Interviewer: A phenylalanine sits in a loop of chymotrypsin inhibitor-2, a protease inhibitor from the grass family and our target. The binder is a nanobody, numbered sequentially rather than by an antibody scheme.

The target is: MESGGVTAGVGAEKNSWPEVVGLSSEEAKKKIVENKPDASVHVVPADSFVTMDYNTGRVRVFVDSSDKVTKAPRIG

The starting nanobody is: QLQLVESGGGLVQAGGSMRLSCAASRNDDDMIYGWHRQAPGKQRELVAKIRDGRTTYADSVKGRFTISRDNTKNTVYLQMNSLKVEDTAVYYCAAKLYESTNSYWGQGTQVTVSS

The predicted pose of the binder on its target:
Amino acid sequence: MESGGVTAGVGAEKNSWPEVVGLSSEEAKKKIVENKPDASVHVVPADSFVTMDYNTGRVRVFVDSSDKVTKAPRIG
Amino acid sequence: QLQLVESGGGLVQAGGSMRLSCAASRNDDDMIYGWHRQAPGKQRELVAKIRDGRTTYADSVKGRFTISRDNTKNTVYLQMNSLKVEDTAVYYCAAKLYESTNSYWGQGTQVTVSS
């Protein structure tokens, strides 16, 4: 999948995973790591407060009390 | 957007009590509020949070600290009793809507507990 830039020989860089919304944290982590094997996946409750820093190796996965992903995970 | 202003910090003797306040710039019934603290050289940690009257506390403060919210004043409180030197930290008020990926943070208020 191509990002917003165009570079010959460079594949698209995926930075979000809207397709995992509603899945379990385990399923979401599996799909994220398939795309980004070096991802540091942090599963956090949807009611958790998070720092507003940006980390290119981190993907936060917000889940409800039923362990279902509530928002599309993204790098950051 | 949403602004949070902490107050009530300062110097207190071990065994003493102190109440922190967090004034929020707007009223939203679905807001989750929390208090975090960061001691020198340590990671910021959750102290307490409140959502729709339901409270959660860090093990280190259970039985000593109480979070509460006055919806009529858009204010969240942290009552801290039986204070210990290890409670010394900058205390931050935080807020977010449930399921939001964004969190709002205040600037912090210093609490110093002297032995």

What kind of evidence do we have?

Designer: Every structure and outcome here is a computed prediction, with nothing measured at the bench. Each variant is compared with the parent sequence, meaning the best design up to that point. The starting nanobody has no reliable placement on the target.

Interviewer: What does E99G/S103T, in CDR3, do?

Designer: It brings a large predicted gain and becomes the parent sequence. The nanobody now takes up a definite position, with G99 hydrogen-bonded backbone to backbone with target A46, and T103 resting against target F49. Glycine may let the chain approach closely, while threonine offers the ring an extra methyl group. The replacements arrive together, so neither can claim the credit alone.

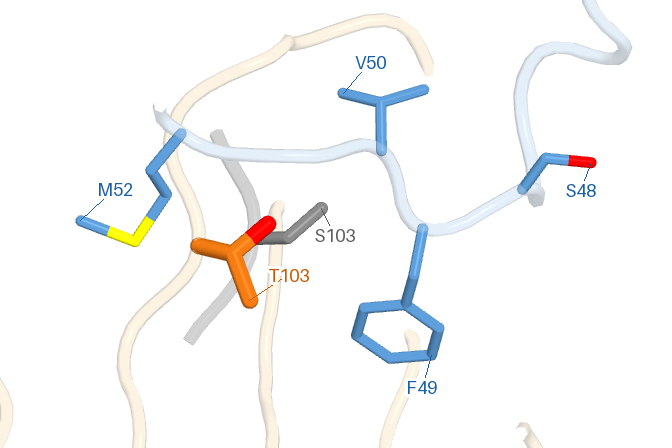
S103T is shown near target S48, F49, V50 and M52, with the old side chain gray, the new one orange and target residues blue. These views use one predicted model apiece and draw its polar contacts as dashes; only those that persist from model to model count as bonds in the text.

Interviewer: How does G99D compare with that parent sequence?

Designer: It scores below it. Aspartate keeps the backbone bond with target A46, packs against target A46, F62, T70 and K71, and hydrogen-bonds to T70 and K71. Meanwhile, binder Y98 loses its backbone bond to K71. Partly burying a charge may cost more than the added contacts return.

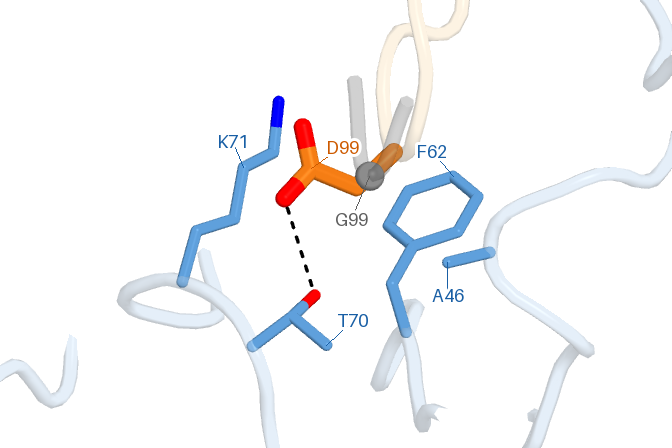
G99D is shown with target A46, F62, T70 and K71.

Interviewer: And K96H/T103D, both in CDR3?

Designer: The modelled interface deteriorates sharply. In the parent sequence, K96 hydrogen-bonds to the backbone of target A46 and S48, and both K96 and T103 lie against target F49. The variant cannot be placed reliably. Histidine's shorter reach or a carboxylate beside the ring could be responsible, or both.

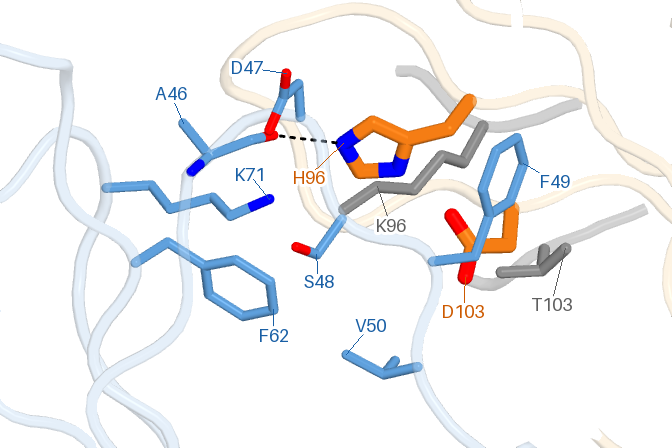
K96H/T103D is shown with target A46, D47, S48 and F49.

Interviewer: What about Y98H, in the same loop?

Designer: That is a large predicted loss. Y98 packs against target A46 and D47 while its backbone bonds to target K71, and with histidine no dependable arrangement emerges. The smaller, more polar ring may cover that patch poorly.

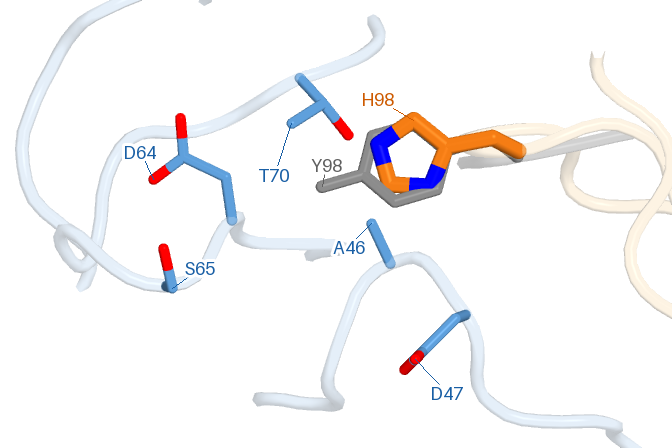
Y98H appears beside target A46, D47, D64, S65 and T70.

Interviewer: K96R keeps the positive charge. How does it fare?

Designer: It is computed to be strongly unfavorable. Lysine's bonds to the target backbone and its packing against target F49 give way to an uncertain placement. Charge alone seems insufficient, and arginine's broad, flat tip may not fit where lysine's compact amino group does.

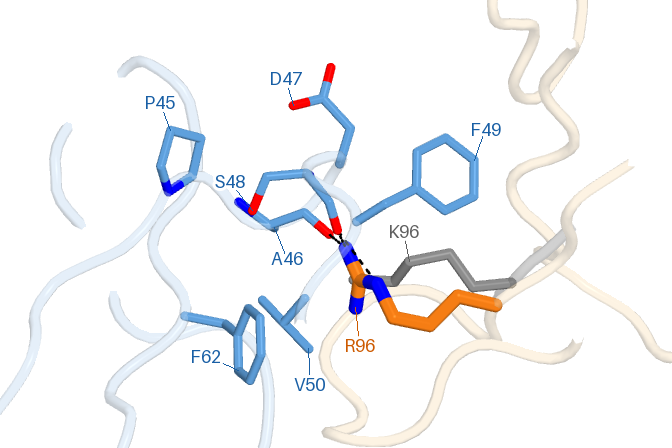
K96R is shown with target A46, D47, S48 and F49.

Interviewer: What happens with G99K?

Designer: The modelled interface deteriorates. The backbone bond with target A46 disappears, and the lysine only grazes target K71, a like charge. Binder T101 shifts from target V50 to K71, binder K49 meets target F49, and binder T103 bonds to the backbone of V50. Those additions apparently fail to compensate.

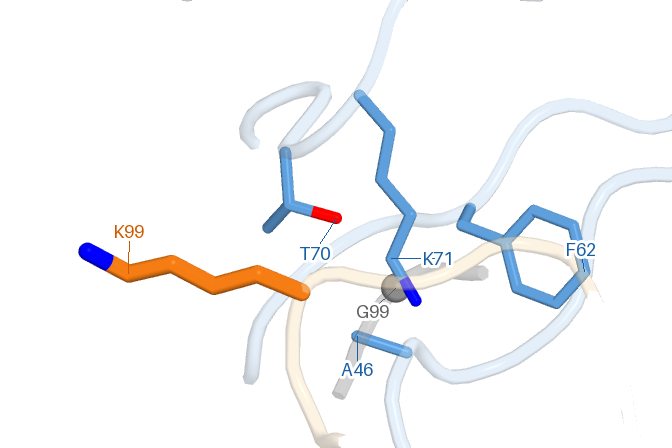
G99K appears among target A46, F62, T70 and K71.

Interviewer: And an aromatic replacement, T103Y?

Designer: It scores far below the parent sequence. Threonine fits against target F49, whereas tyrosine leaves the nanobody without a trustworthy position. Aromatic rings often pair well, but there is probably too little room for another here.

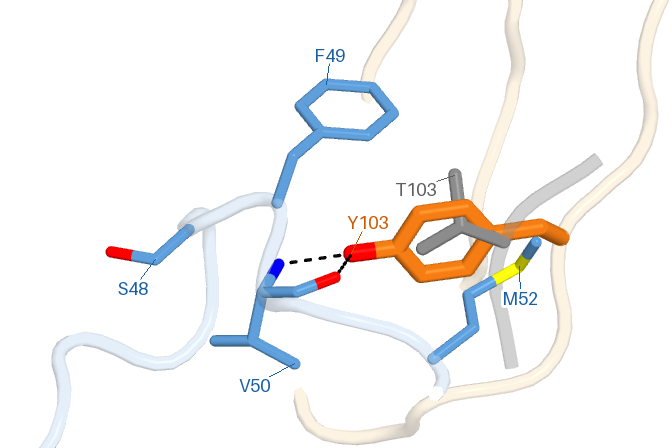
T103Y is shown with target S48, F49, V50 and M52.

Interviewer: Over in the binder's CDR2, what does K49V do?

Designer: A large predicted loss follows. Binder K49 forms a salt bridge with target D47 and hydrogen-bonds to its backbone. Valine's short hydrocarbon side chain can do neither, which plausibly explains why the complex is no longer well defined.

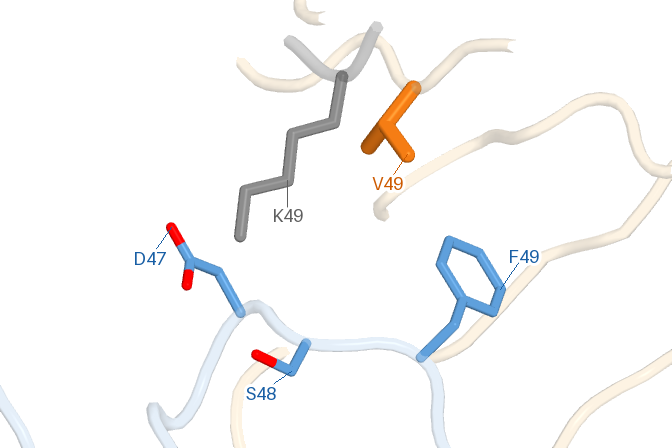
Binder replacement K49V is shown with target D47, S48 and F49.

Interviewer: Back in CDR3, how about Y98R?

Designer: The modelled interface deteriorates severely. Tyrosine's packing against target A46 and D47 has no clear counterpart, since the variant finds no convincing placement. Arginine might seem suited to a nearby aspartate, but the position appears to prefer tyrosine's broad ring.

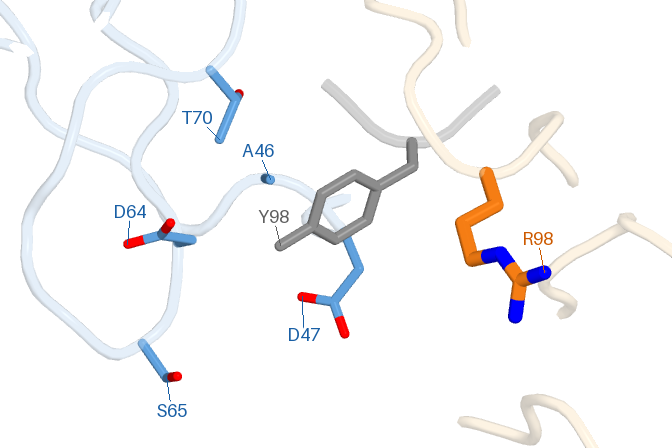
Y98R is shown with target A46, D47, D64, S65 and T70.

Interviewer: What does Y33R do in CDR1?

Designer: It is computed to be unfavorable. Tyrosine and arginine alike only brush target F49. Elsewhere, binder K49 gains packing against that ring, and binder Y98 loses its backbone bond to target K71. The effect may therefore be indirect, through how the binder's loops sit.

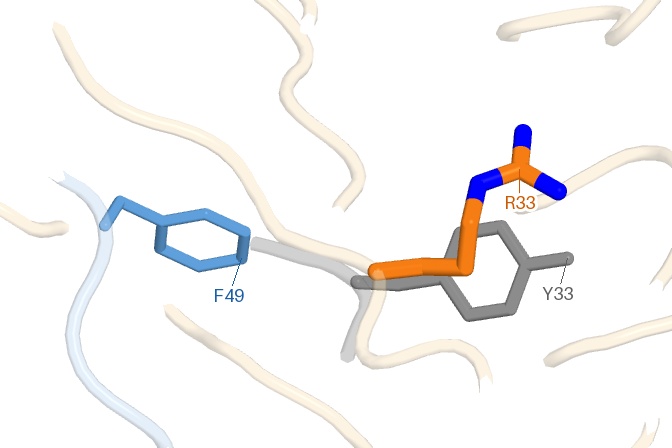
Y33R is shown beside target F49.

Interviewer: And Y33I at the same position?

Designer: This scores below the parent sequence too. Contact with target F49 stays marginal, and binder K49 again gains packing there. Binder Y98 loses its bond to target K71, and binder T101 leaves target V50. Both results suggest that tyrosine supports neighboring residues while making little contact itself.

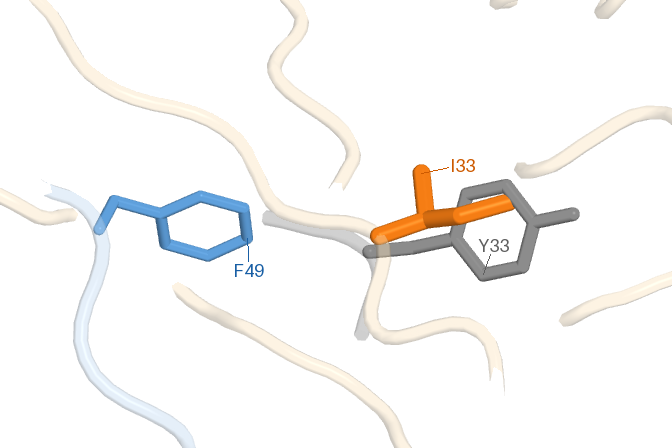
Y33I is shown beside target F49.

Interviewer: What comes of L97M/Y98I, in CDR3?

Designer: The pair gives a large predicted loss. Beforehand, L97 hardly reaches target K71, while Y98 bonds to it and covers target A46 and D47. Afterwards, the placement is unreliable. The earlier replacements of Y98 make it the likelier cause, although L97M is not tested alone.

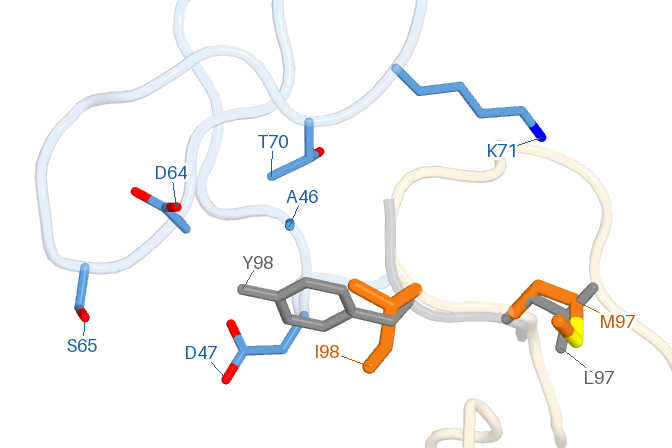
L97M/Y98I is shown with target A46, D47, T70 and K71.

Interviewer: Further along CDR3, what about T101V?

Designer: The prediction is essentially level, so the parent sequence stays. Threonine lies against target V50 and F62. Valine, similar in shape, keeps those contacts and also reaches target M52. Neither the hydroxyl nor the extra packing seems to matter much.

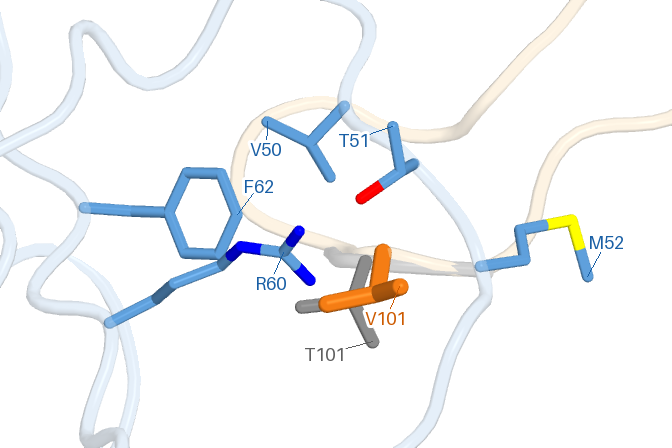
T101V appears with target V50, M52, R60 and F62.

Interviewer: How does G99Y fare?

Designer: It is a predicted loss. Tyrosine leans on target T70 but gives up the backbone bond with target A46. Binder K49 loses its bond to the backbone of target D47, Y98 its bond to target K71, and T101 its packing against target V50. New contacts from K49 to target F49 and from T103 to the V50 backbone do not make up for that. Acidic, basic and aromatic side chains all trail glycine, suggesting that its small size or flexibility matters.

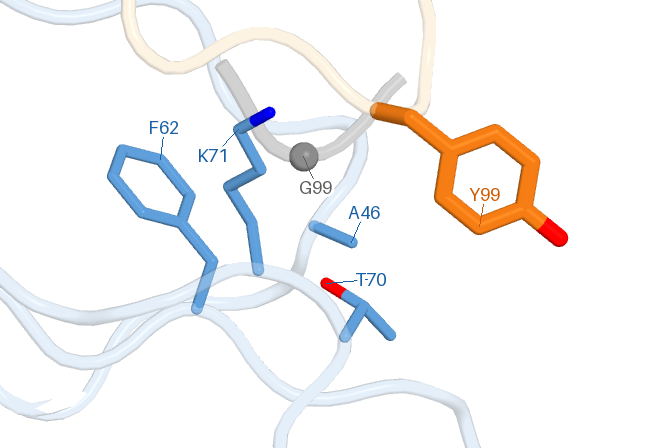
G99Y is shown with target A46, F62, T70 and K71.

Interviewer: And T101A?

Designer: The modelled interface improves, and this variant becomes the parent sequence. Alanine stays against target F62 but no longer reaches target V50. The contacts alone do not explain the gain, though a smaller side chain may let CDR3 settle more comfortably.

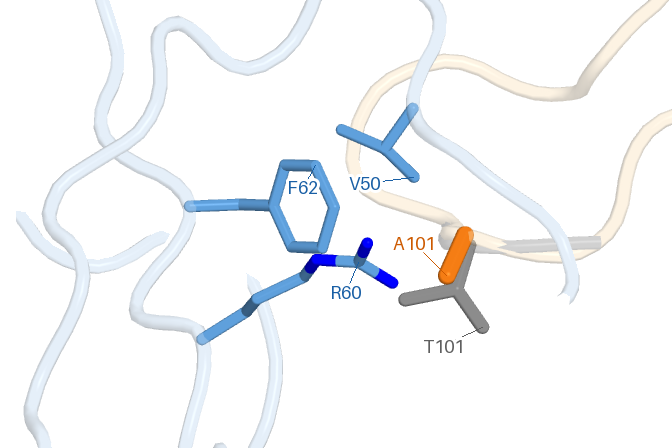
T101A is shown with target V50, R60 and F62.

Interviewer: What does I32V do in CDR1?

Designer: It scores above the parent sequence and is carried forward along with A101. Valine packs against target D47 and F49, just as isoleucine does, and being one carbon smaller may ease the fit. Binder Y98 loses its backbone bond to target K71, so that bond appears dispensable.

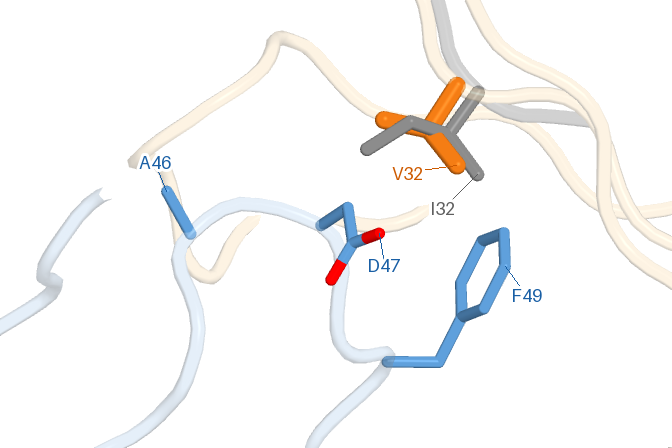
I32V appears beside target A46, D47 and F49.

Interviewer: On that background, how about Y98M?

Designer: It is computed to be highly unfavorable. Methionine still packs against target A46 and D47, and even restores the backbone bond to target K71. The contacts do not account for the drop. Perhaps a flexible chain is a poor substitute for a broad, rigid ring.

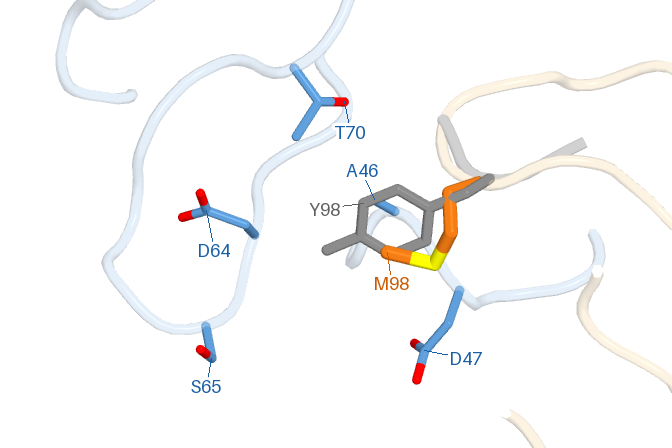
Y98M is shown with target A46, D47, D64, S65 and T70.

Interviewer: What happens with K96F?

Designer: The predicted loss is large. Here lysine packs against target S48 and F49 and bonds to the backbone of target A46 and S48. Phenylalanine's ring cannot donate those bonds, and the nanobody's position becomes uncertain. As with the other replacements here, lysine's slender shape and amino tip seem hard to imitate.

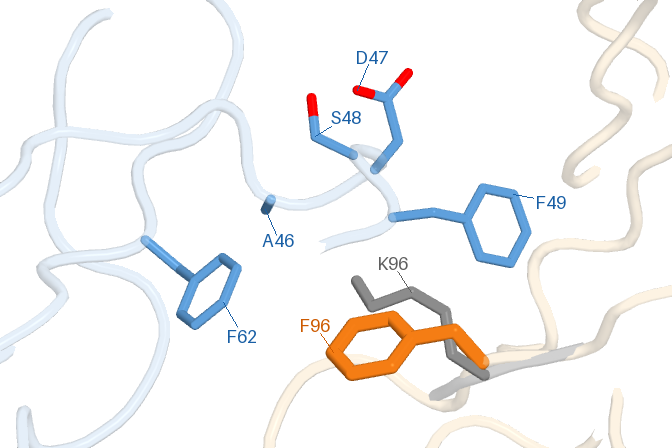
K96F is laid onto the parent sequence's pose, with target A46, D47, S48, F49 and F62.

Interviewer: And Y98D?

Designer: It scores far below the parent sequence. Aspartate keeps contact with target A46 and gains the backbone bond to target K71, but loses the packing against target D47. Binder A101 also parts from target F62. Repulsion from D47 may add to the cost of removing the ring.

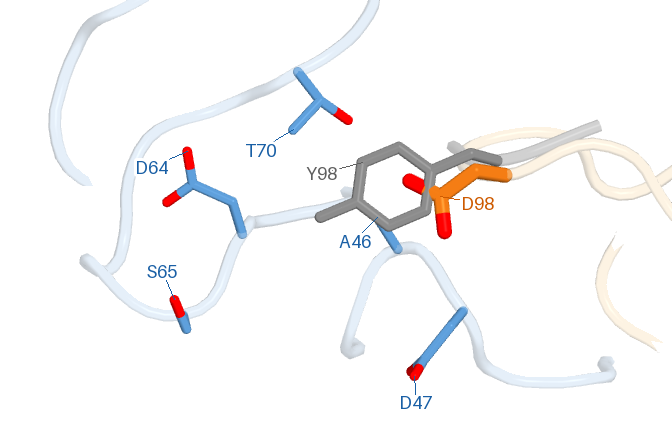
Y98D appears with target A46, D47, D64, S65 and T70.

Interviewer: Which design comes out best overall?

Designer: The one carrying I32V/E99G/T101A/S103T. It scores far above the starting nanobody, and its interface is predicted with confidence, although whether it really binds is unknown.

Its sequence is: QLQLVESGGGLVQAGGSMRLSCAASRNDDDMVYGWHRQAPGKQRELVAKIRDGRTTYADSVKGRFTISRDNTKNTVYLQMNSLKVEDTAVYYCAAKLYGSANTYWGQGTQVTVSS

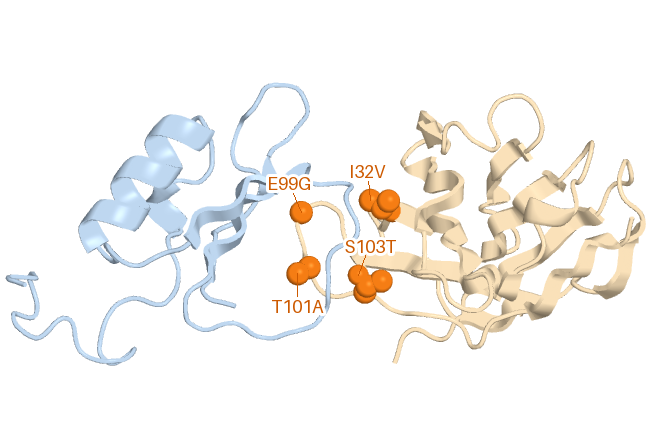
The whole final complex is shown with the target pale blue, the binder pale orange and the side chains that differ from the start as orange spheres.

Interviewer: So what does this target want from a binder?

Designer: The predictions favor surrounding target F49 while hydrogen-bonding to the loop that carries it. Binder V32, A94, K96 and T103 pack around the ring, together with framework H36 and L46. Lysine is favored at binder position 96, to reach the backbone of target A46 and S48, and at position 49, to pair with target D47.

They also favor tyrosine at binder position 98, over target A46 and D47, and glycine at 99, backbone to backbone with A46. Modest side chains do best nearby: valine at 32, threonine at 103, and alanine at 101 against target F62. Binder Y33 is worth keeping despite its faint contact.

The predictions argue against replacing either lysine or Y98, even with something similar, against charge or bulk at 99, and against a large ring at 103. Extra contacts alone are a poor guide here, since some variants add them and still score lower.